Client: The binder covers a mostly helical surface of FlgB, a rod protein of the bacterial flagellar basal body.

The target is: MNAFDSLNISASGLSAERLRMDTISSNIANTDTAGYRRKIAVFKENLDTTLNSSTGEEENQLKGIKAVGIVDDQSPLKEEYDPTNPEADANGYVASSNVNTLNEMADLISSTRAYQANVSVMSAEKTMFSKALEIGK

The starting minibinder is: SDDGWDRALKADQRVVIGILQAIIRMLKAKAKKDEGKVSEGDAALSAALIAEFEELLAQDQARVQ

Structure prediction before any mutation:
């Protein structure tokens, strides 16, 4: 893994956690929105498949994380009694969201800490590159 | 030099700080709306998590100055 690969992996981690934080923000904002389904940011490993010229075998190298999309959590929606709501059914119930605010808060803590870790790694990598340039001169 | 890289990183950090501030504001508003409608245990947990986020936010704000 070269220096550019390390920085690209760290940068993709920042983008991933930012997208996750945006997704969590939307979920929290829509906790009480009728019919809203929790959004989940989906990521995959960004792999390069190369042919090893010495062995002729395929090799996969991790090149970071790439967002694939936003999908809905298929868990059942909660129902709330709100007979004055124009979308209430005959019994006065309205489908709410399937968002659990406490779970979203826990996910946000985890995502925030991951973001901070990636910032620290990128800062250290930049410092190492600057030091290496001074030494080589 | 990497002056442009440093500015881009700090700009991204400021965006994330803004997102966290907005989320904390929404969580506090929801906690106030839910006052008296949730168990004391759930209310205490929510308050503790919000306080932890405020602490993390303050740390991030200090870093970008």
């Amino acid at each position: 893994m070269n220096a550019f690969d390390s920085l690209n992996i760290s940068a993709s981690g920042l983008s991933a956690e930012r997208l996750r934080m945006d997704t969590i923000s939307s979920n929290i904002a829509n906790t009480d929105t009728a019919g809203y389904r929790r959004k989940i940011a989906v990521f995959k490993e960004n792999l390069d498949t190369t042919l090893n010229s010495s062995t002729g075998e395929e090799e996969n190298q991790l090149k970071g994380i790439k967002a694939v999309g936003i999908v809905d959590d298929q868990s059942p929606l909660k129902e709330e009694y709100d007979p004055t709501n124009p979308e209430a059914d005959a019994n006065g119930y309205v489908a709410s969201s399937n968002v659990n605010t406490l779970n979203e808060m826990a996910d946000l803590i985890s995502s925030t800490r991951a973001y901070q870790a990636n910032v620290s790694v990128m800062s250290a990598e930049k410092t190492m590159f600057s030091k290496a340039l001074e030494i080589g001169k | 030099s990497d002056d442009g890289w440093d500015r881009a990183l700090k700009a991204d950090q400021r965006v994330v700080i803004g997102i966290l501030q907005a989320i904390i504001r929404m969580l506090k508003a929801k906690a106030k709306k839910d006052e008296g409608k949730v168990s004391e245990g759930d209310a205490a947990l929510s308050a503790a998590l919000i306080a932890e986020f405020e602490e993390l936010l303050a740390q991030d704000q200090a870093r970008v100055q």

How do they meet?

Consultant: Two binder helices lie across a hydrophobic stretch that includes target M21, I28, M105, L108, I109 and Y115. Target R18, D32, R113 and K126 supply salt bridges. All structures and binding effects here are computer predictions, not laboratory measurements. Each design is compared with the incumbent, the best so far.

Client: What does F53W do in the binder's second helix?

Consultant: It brings a large predicted loss. Binder F53 rests against target M105, L108 and I109, whereas with tryptophan the binder cannot be placed reliably. The larger ring probably does not fit there.

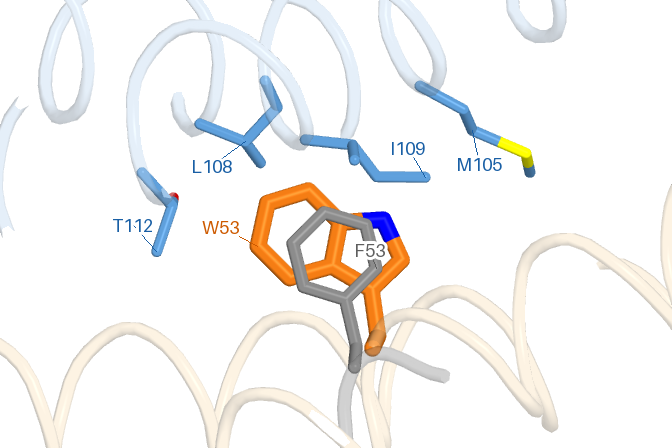
F53W beside target M105, L108, I109 and T112, with the old side chain gray, the new one orange and target residues blue. In every panel, a dashed line is a polar contact in that particular model; the text counts only contacts that most of the models share.

Client: And W5F in the first helix, with L49Y in the second?

Consultant: This design ranks better and becomes the incumbent. Binder F5 keeps tryptophan's contacts with target M122 and K126. Where L49 meets only target M105, Y49 also reaches L102 and I109, and binder D42 now touches L102. The tyrosine's broader coverage is a plausible cause, but neither mutation is seen alone.

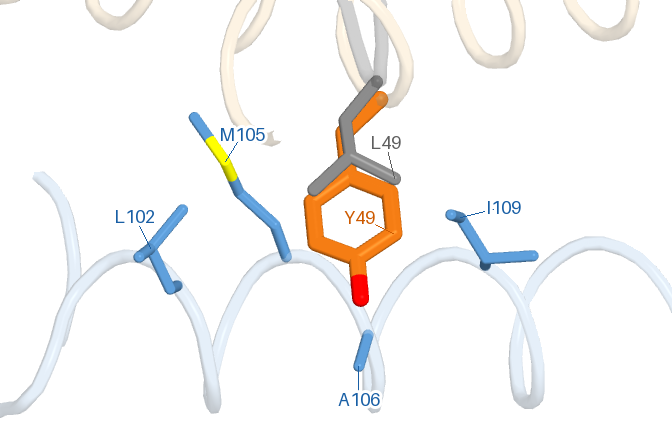
L49Y with target L102, M105, A106 and I109.

Client: How does Q13W fare in the first helix?

Consultant: The modelled interface deteriorates. Tryptophan keeps glutamine's contacts with target Y115 and V119 and adds Q116. However, binder D12 and V16 lose their packing against target R18, and binder L56 loses a backbone hydrogen bond to Q116. The bulky ring may shift the binder, so that a local addition costs contacts elsewhere.

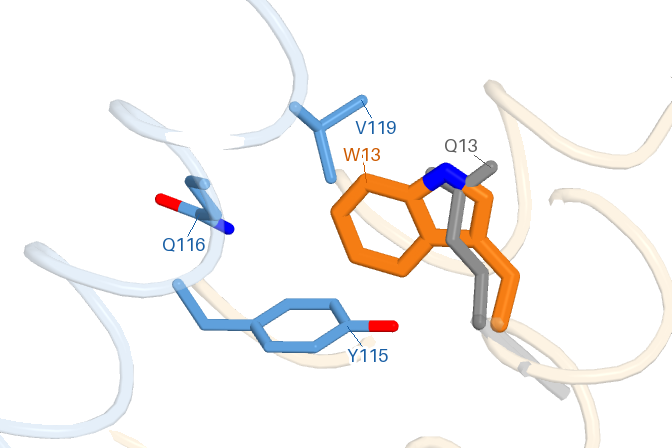
Q13W with target Y115, Q116 and V119.

Client: What about D2E, near the binder's N-terminus?

Consultant: It is predicted to be harmless, and the incumbent stays. Aspartate both touches target K126 and forms a salt bridge with it. The longer glutamate stays in contact without the bridge, suggesting that this charge pair contributes little.

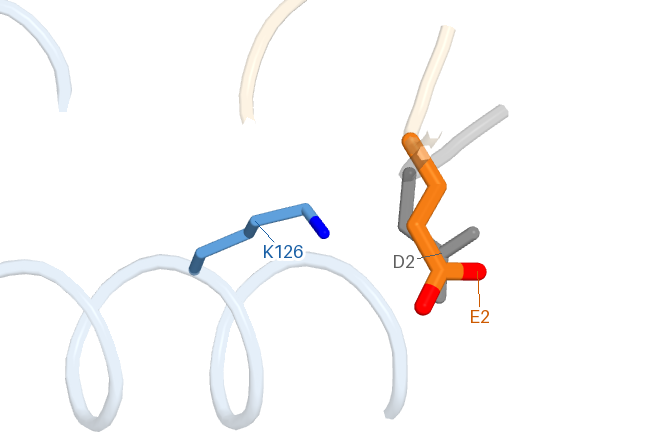
D2E with target K126.

Client: What happens with I23F in the first helix?

Consultant: The modelled interaction gets weaker. Isoleucine sits against target S25 and L108. Phenylalanine keeps L108 but trades S25 for I28, while binder D12 gains packing against target Y115. A large, nonpolar ring may be a poor neighbour for the target's small serine.

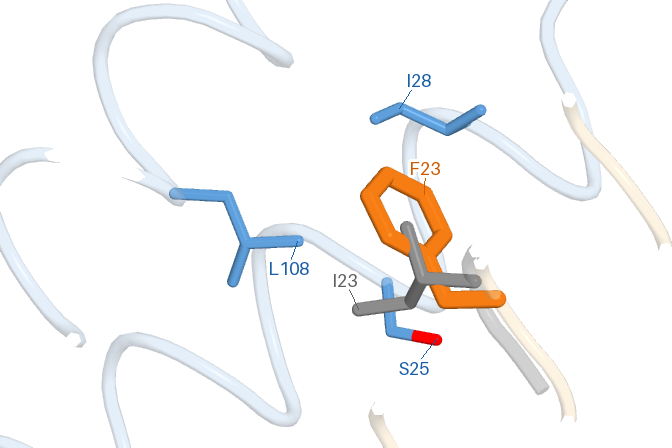
I23F with target S25, I28 and L108.

Client: And Q59Y, late in the second helix?

Consultant: The ranking is essentially unchanged, so it is not kept. Glutamine only grazes target Q116, while tyrosine lies against it. That extra contact with a polar side chain appears to be worth little.

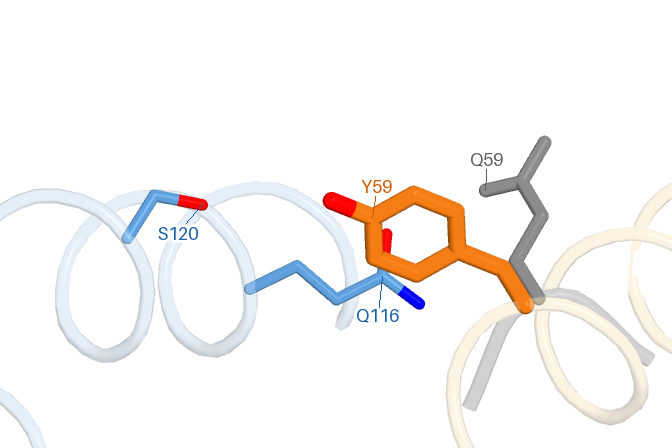
Q59Y with target Q116 and S120.

Client: What does L45W do, early in that helix?

Consultant: It is predicted to be harmful. Leucine nestles against target L102, but tryptophan hardly reaches it, and binder D12 loses packing against target R18. The rigid ring presumably cannot settle where leucine does, so the larger side chain makes less contact.

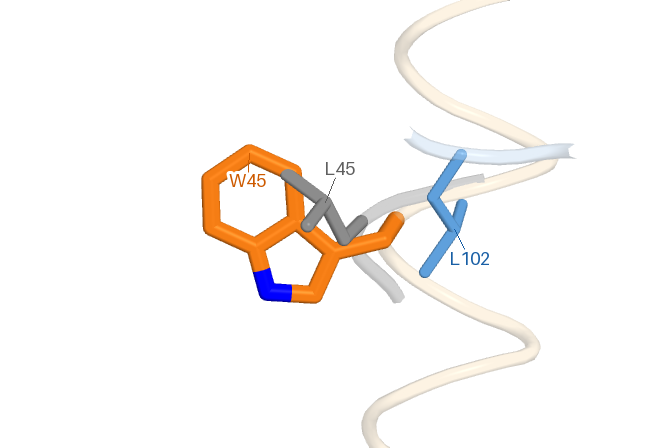
L45W with target L102.

Client: How about M26L in the first helix?

Consultant: It ranks level with the incumbent, which stays. Methionine contacts target A29, and leucine adds I28. Binder F5 also picks up target L7, and binder L56 picks up target I109. These additions bring no predicted gain, and either hydrophobic side chain seems adequate.

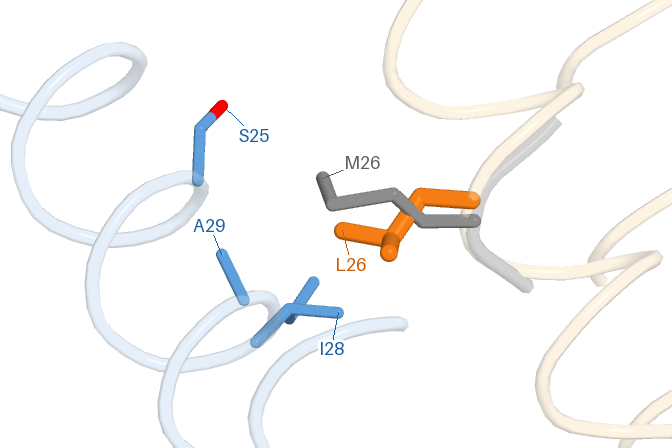
M26L with target S25, I28 and A29.

Client: What does I23S do?

Consultant: The modelled interface improves, and this design becomes the incumbent, retaining W5F and L49Y. Serine replaces isoleucine's packing against target S25 and L108 with a hydrogen bond to S25. Binder I50 now meets target M105, and binder L56 meets target I109. Given the predicted loss with phenylalanine, a small polar residue may both suit S25 and let the second helix settle closer.

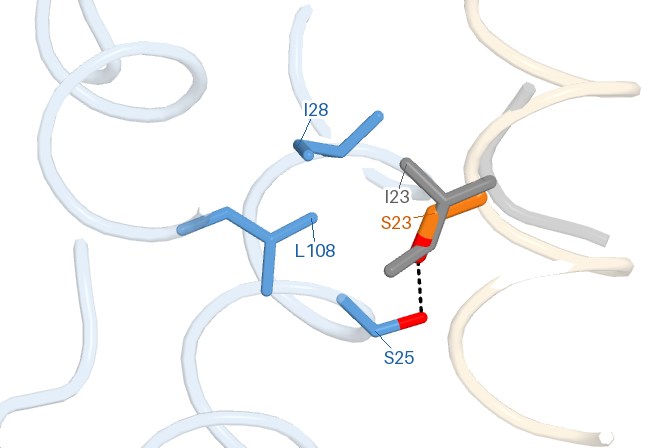
I23S with target S25, I28 and L108.

Client: And L20M, a helical turn away?

Consultant: There is no appreciable predicted change, so leucine stays. Both side chains touch target M21 and T112. Binder F53 exchanges target M105 for T112, and binder L56 adds target R113. Flexible, nonpolar methionine apparently fills the same role with some rearrangement around it.

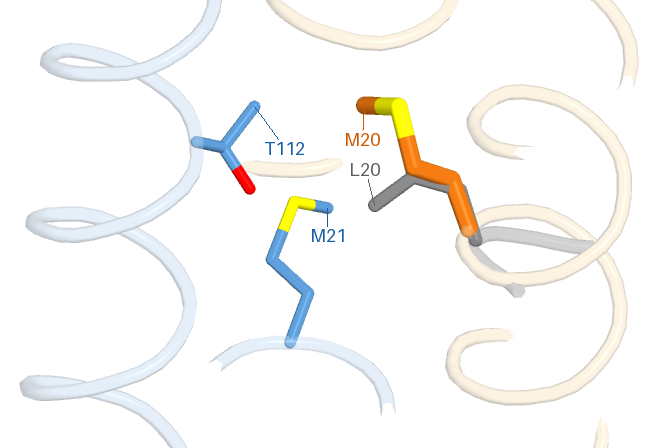
L20M with target M21 and T112.

Client: How does Q13M compare?

Consultant: It ranks about the same and is not adopted. Methionine preserves the packing against target Y115 and V119 and the backbone hydrogen bond to Y115, while binder R63 gains contact with V119. Glutamine's side-chain amide therefore seems dispensable.

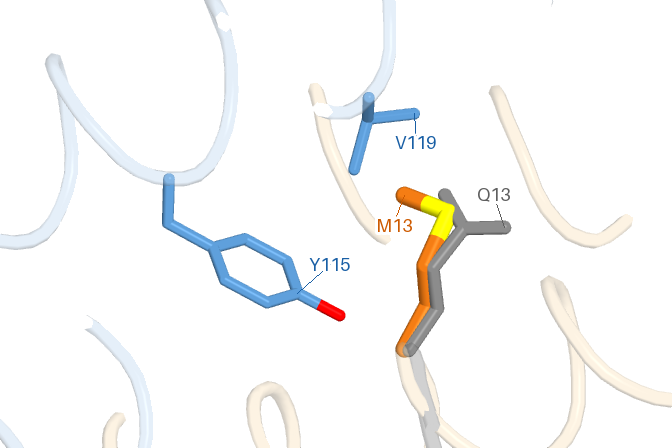
Q13M with target Y115 and V119.

Client: What about E52D in the second helix?

Consultant: The mutation is predicted to be harmless, though it is not carried forward. Glutamate leans on target I109 and forms a salt bridge with R113. The shorter aspartate loses the bridge and only skims I109, so these contacts do not appear decisive.

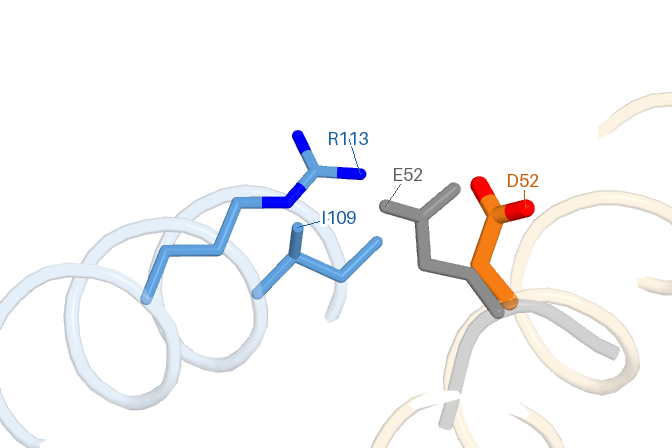
E52D with target I109 and R113.

Client: And D42M with R63K, at opposite ends of that helix?

Consultant: Together they give a predicted loss. Binder D42 lies against target L102, which methionine scarcely touches. Binder R63 hydrogen-bonds to target S120, whereas lysine merely brushes Q116 and S120. Binder Y49 also loses target A106. Both ends seem to loosen, but the effect cannot be assigned to either mutation.

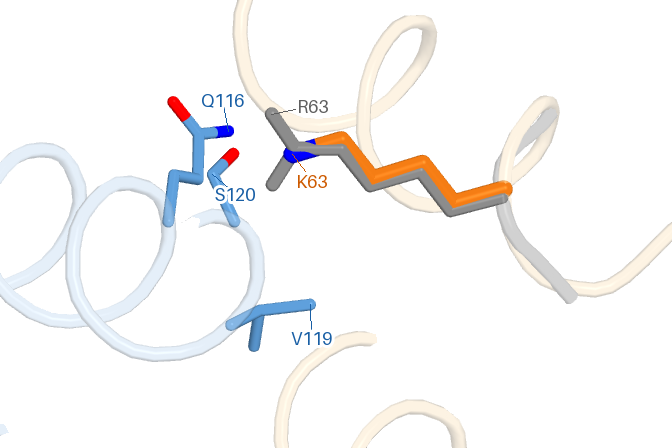
R63K with target Q116, V119 and S120.

Client: What does D42E do by itself?

Consultant: The modelled interaction holds steady, and the incumbent remains. Glutamate keeps both aspartate's negative charge and its contact with target L102, so the extra length seems easily accommodated.

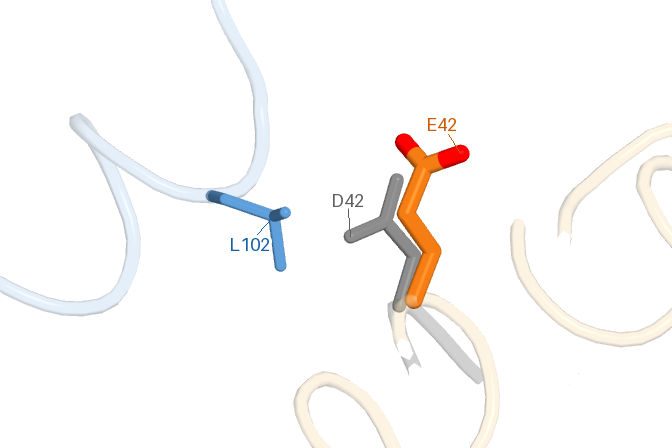
D42E with target L102.

Client: How do F5R and L20K fare together in the first helix?

Consultant: The design ranks far worse. Arginine gives up phenylalanine's contacts with target M122 and K126 and only grazes F4 and L7. Lysine keeps target T112 but loses M21. Binder L9 and I19 part from target V119 and M21, respectively, and binder Q13 loses its backbone hydrogen bond to target Y115.

New contacts from binder S46 and L56 to target M105 and R113 do not compensate. Charges are costly to bury and probably disrupt the helix's hydrophobic face, though each mutation's share is unknown.

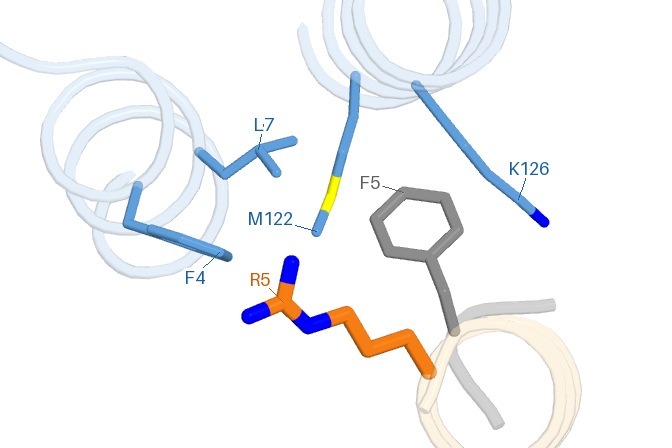
F5R with target F4, L7, M122 and K126.

Client: What about F53H with R63M?

Consultant: The pair is predicted to be neutral and is not kept. Histidine retains phenylalanine's contacts with target M105, L108 and I109 and adds a hydrogen bond to the M105 backbone. Methionine swaps arginine's hydrogen bond to target S120 for contact with V119, and binder L20 gains target L108. A compact ring seems to fit where tryptophan does not, although the two mutations could offset each other.

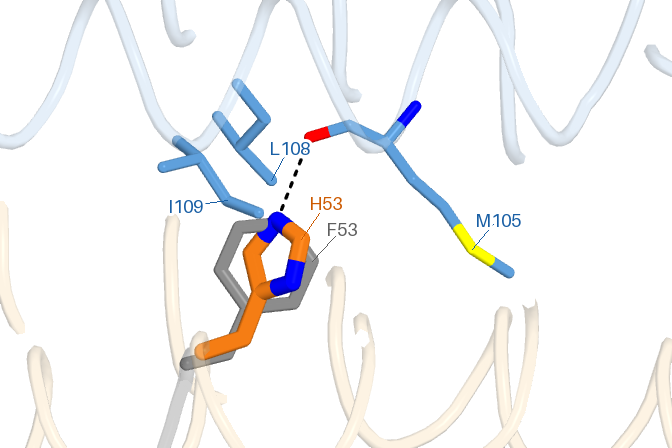
F53H with target M105, L108 and I109.

Client: And Q13L?

Consultant: The ranking hardly moves, so glutamine stays. Leucine still touches target Y115 but loses the backbone hydrogen bond and the contact with target V119, which binder R63 now reaches. With methionine also tolerated and tryptophan ranking worse, size seems to matter more than polarity here.

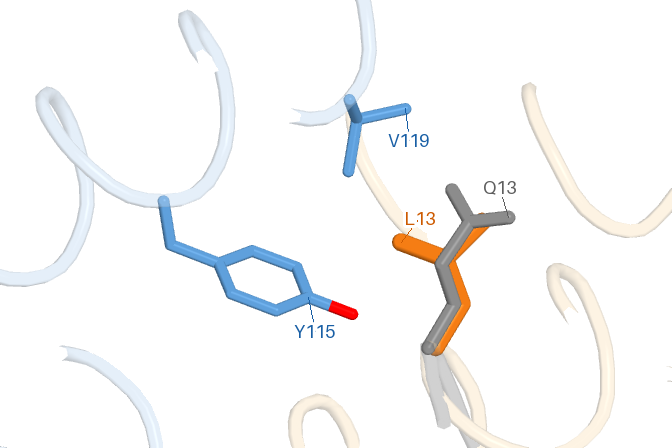
Q13L with target Y115 and V119.

Client: What does Q59Y do now that the incumbent carries S23?

Consultant: Again there is neither a predicted gain nor a loss. Tyrosine turns a glancing contact with target Q116 into a fuller one, but this seems unimportant in both backgrounds, and the incumbent stands.

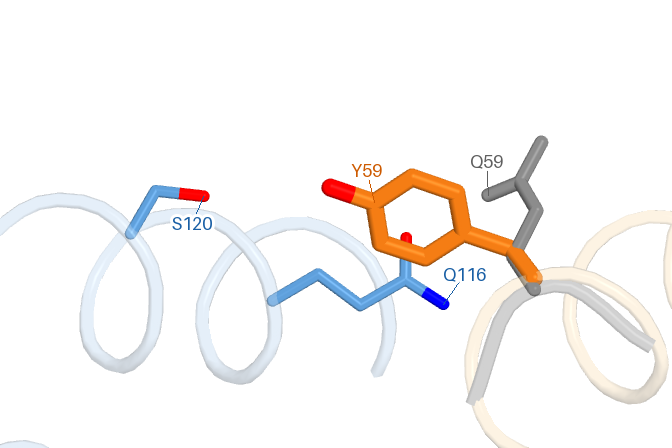
Q59Y with target Q116 and S120.

Client: Which design is best overall?

Consultant: The one carrying W5F, I23S and L49Y. It ranks far better than the start, and its interface is predicted with confidence.

Its sequence is: SDDGFDRALKADQRVVIGILQASIRMLKAKAKKDEGKVSEGDAALSAAYIAEFEELLAQDQARVQ

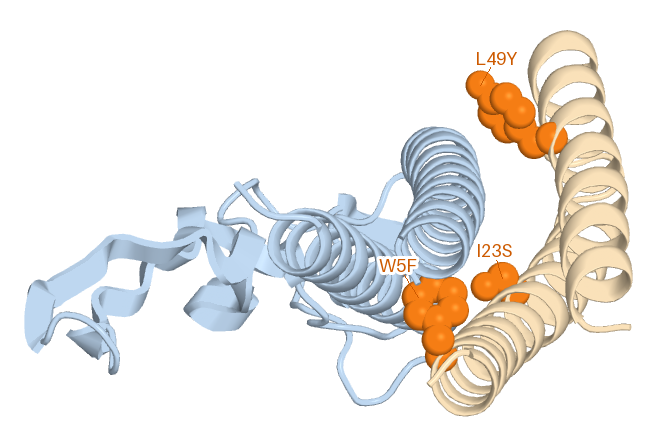
The final complex, with the target pale blue, the binder pale orange and side chains that differ from the start as orange spheres.

Client: What does this target want from a binder?

Consultant: The predictions favor a closely fitted hydrophobic face across both helices. On the first, binder F5 covers target M122 and K126, binder V16 and L20 meet target M21, and binder L27 meets target I28 and M105. On the second, binder L45, Y49 and F53 cover the target patch of L102, M105, L108 and I109. F5 and Y49 are favored as a pair, and binder position 23 does best with a small residue that can hydrogen-bond to target S25.

Binder D6 and D12 form salt bridges with target K126 and R18, and binder K30 and K33 with target D32, though no mutation probes their value. Binder positions 2, 26, 42 and 52 tolerate conservative changes, and 59 accepts tyrosine.

The predictions favor leucine or methionine at binder position 20, a medium-sized side chain at 13 and a single ring at 53. They argue against tryptophan at 13, 45 or 53, phenylalanine at 23, the D42M and R63K pair, and positive charges placed together at 5 and 20.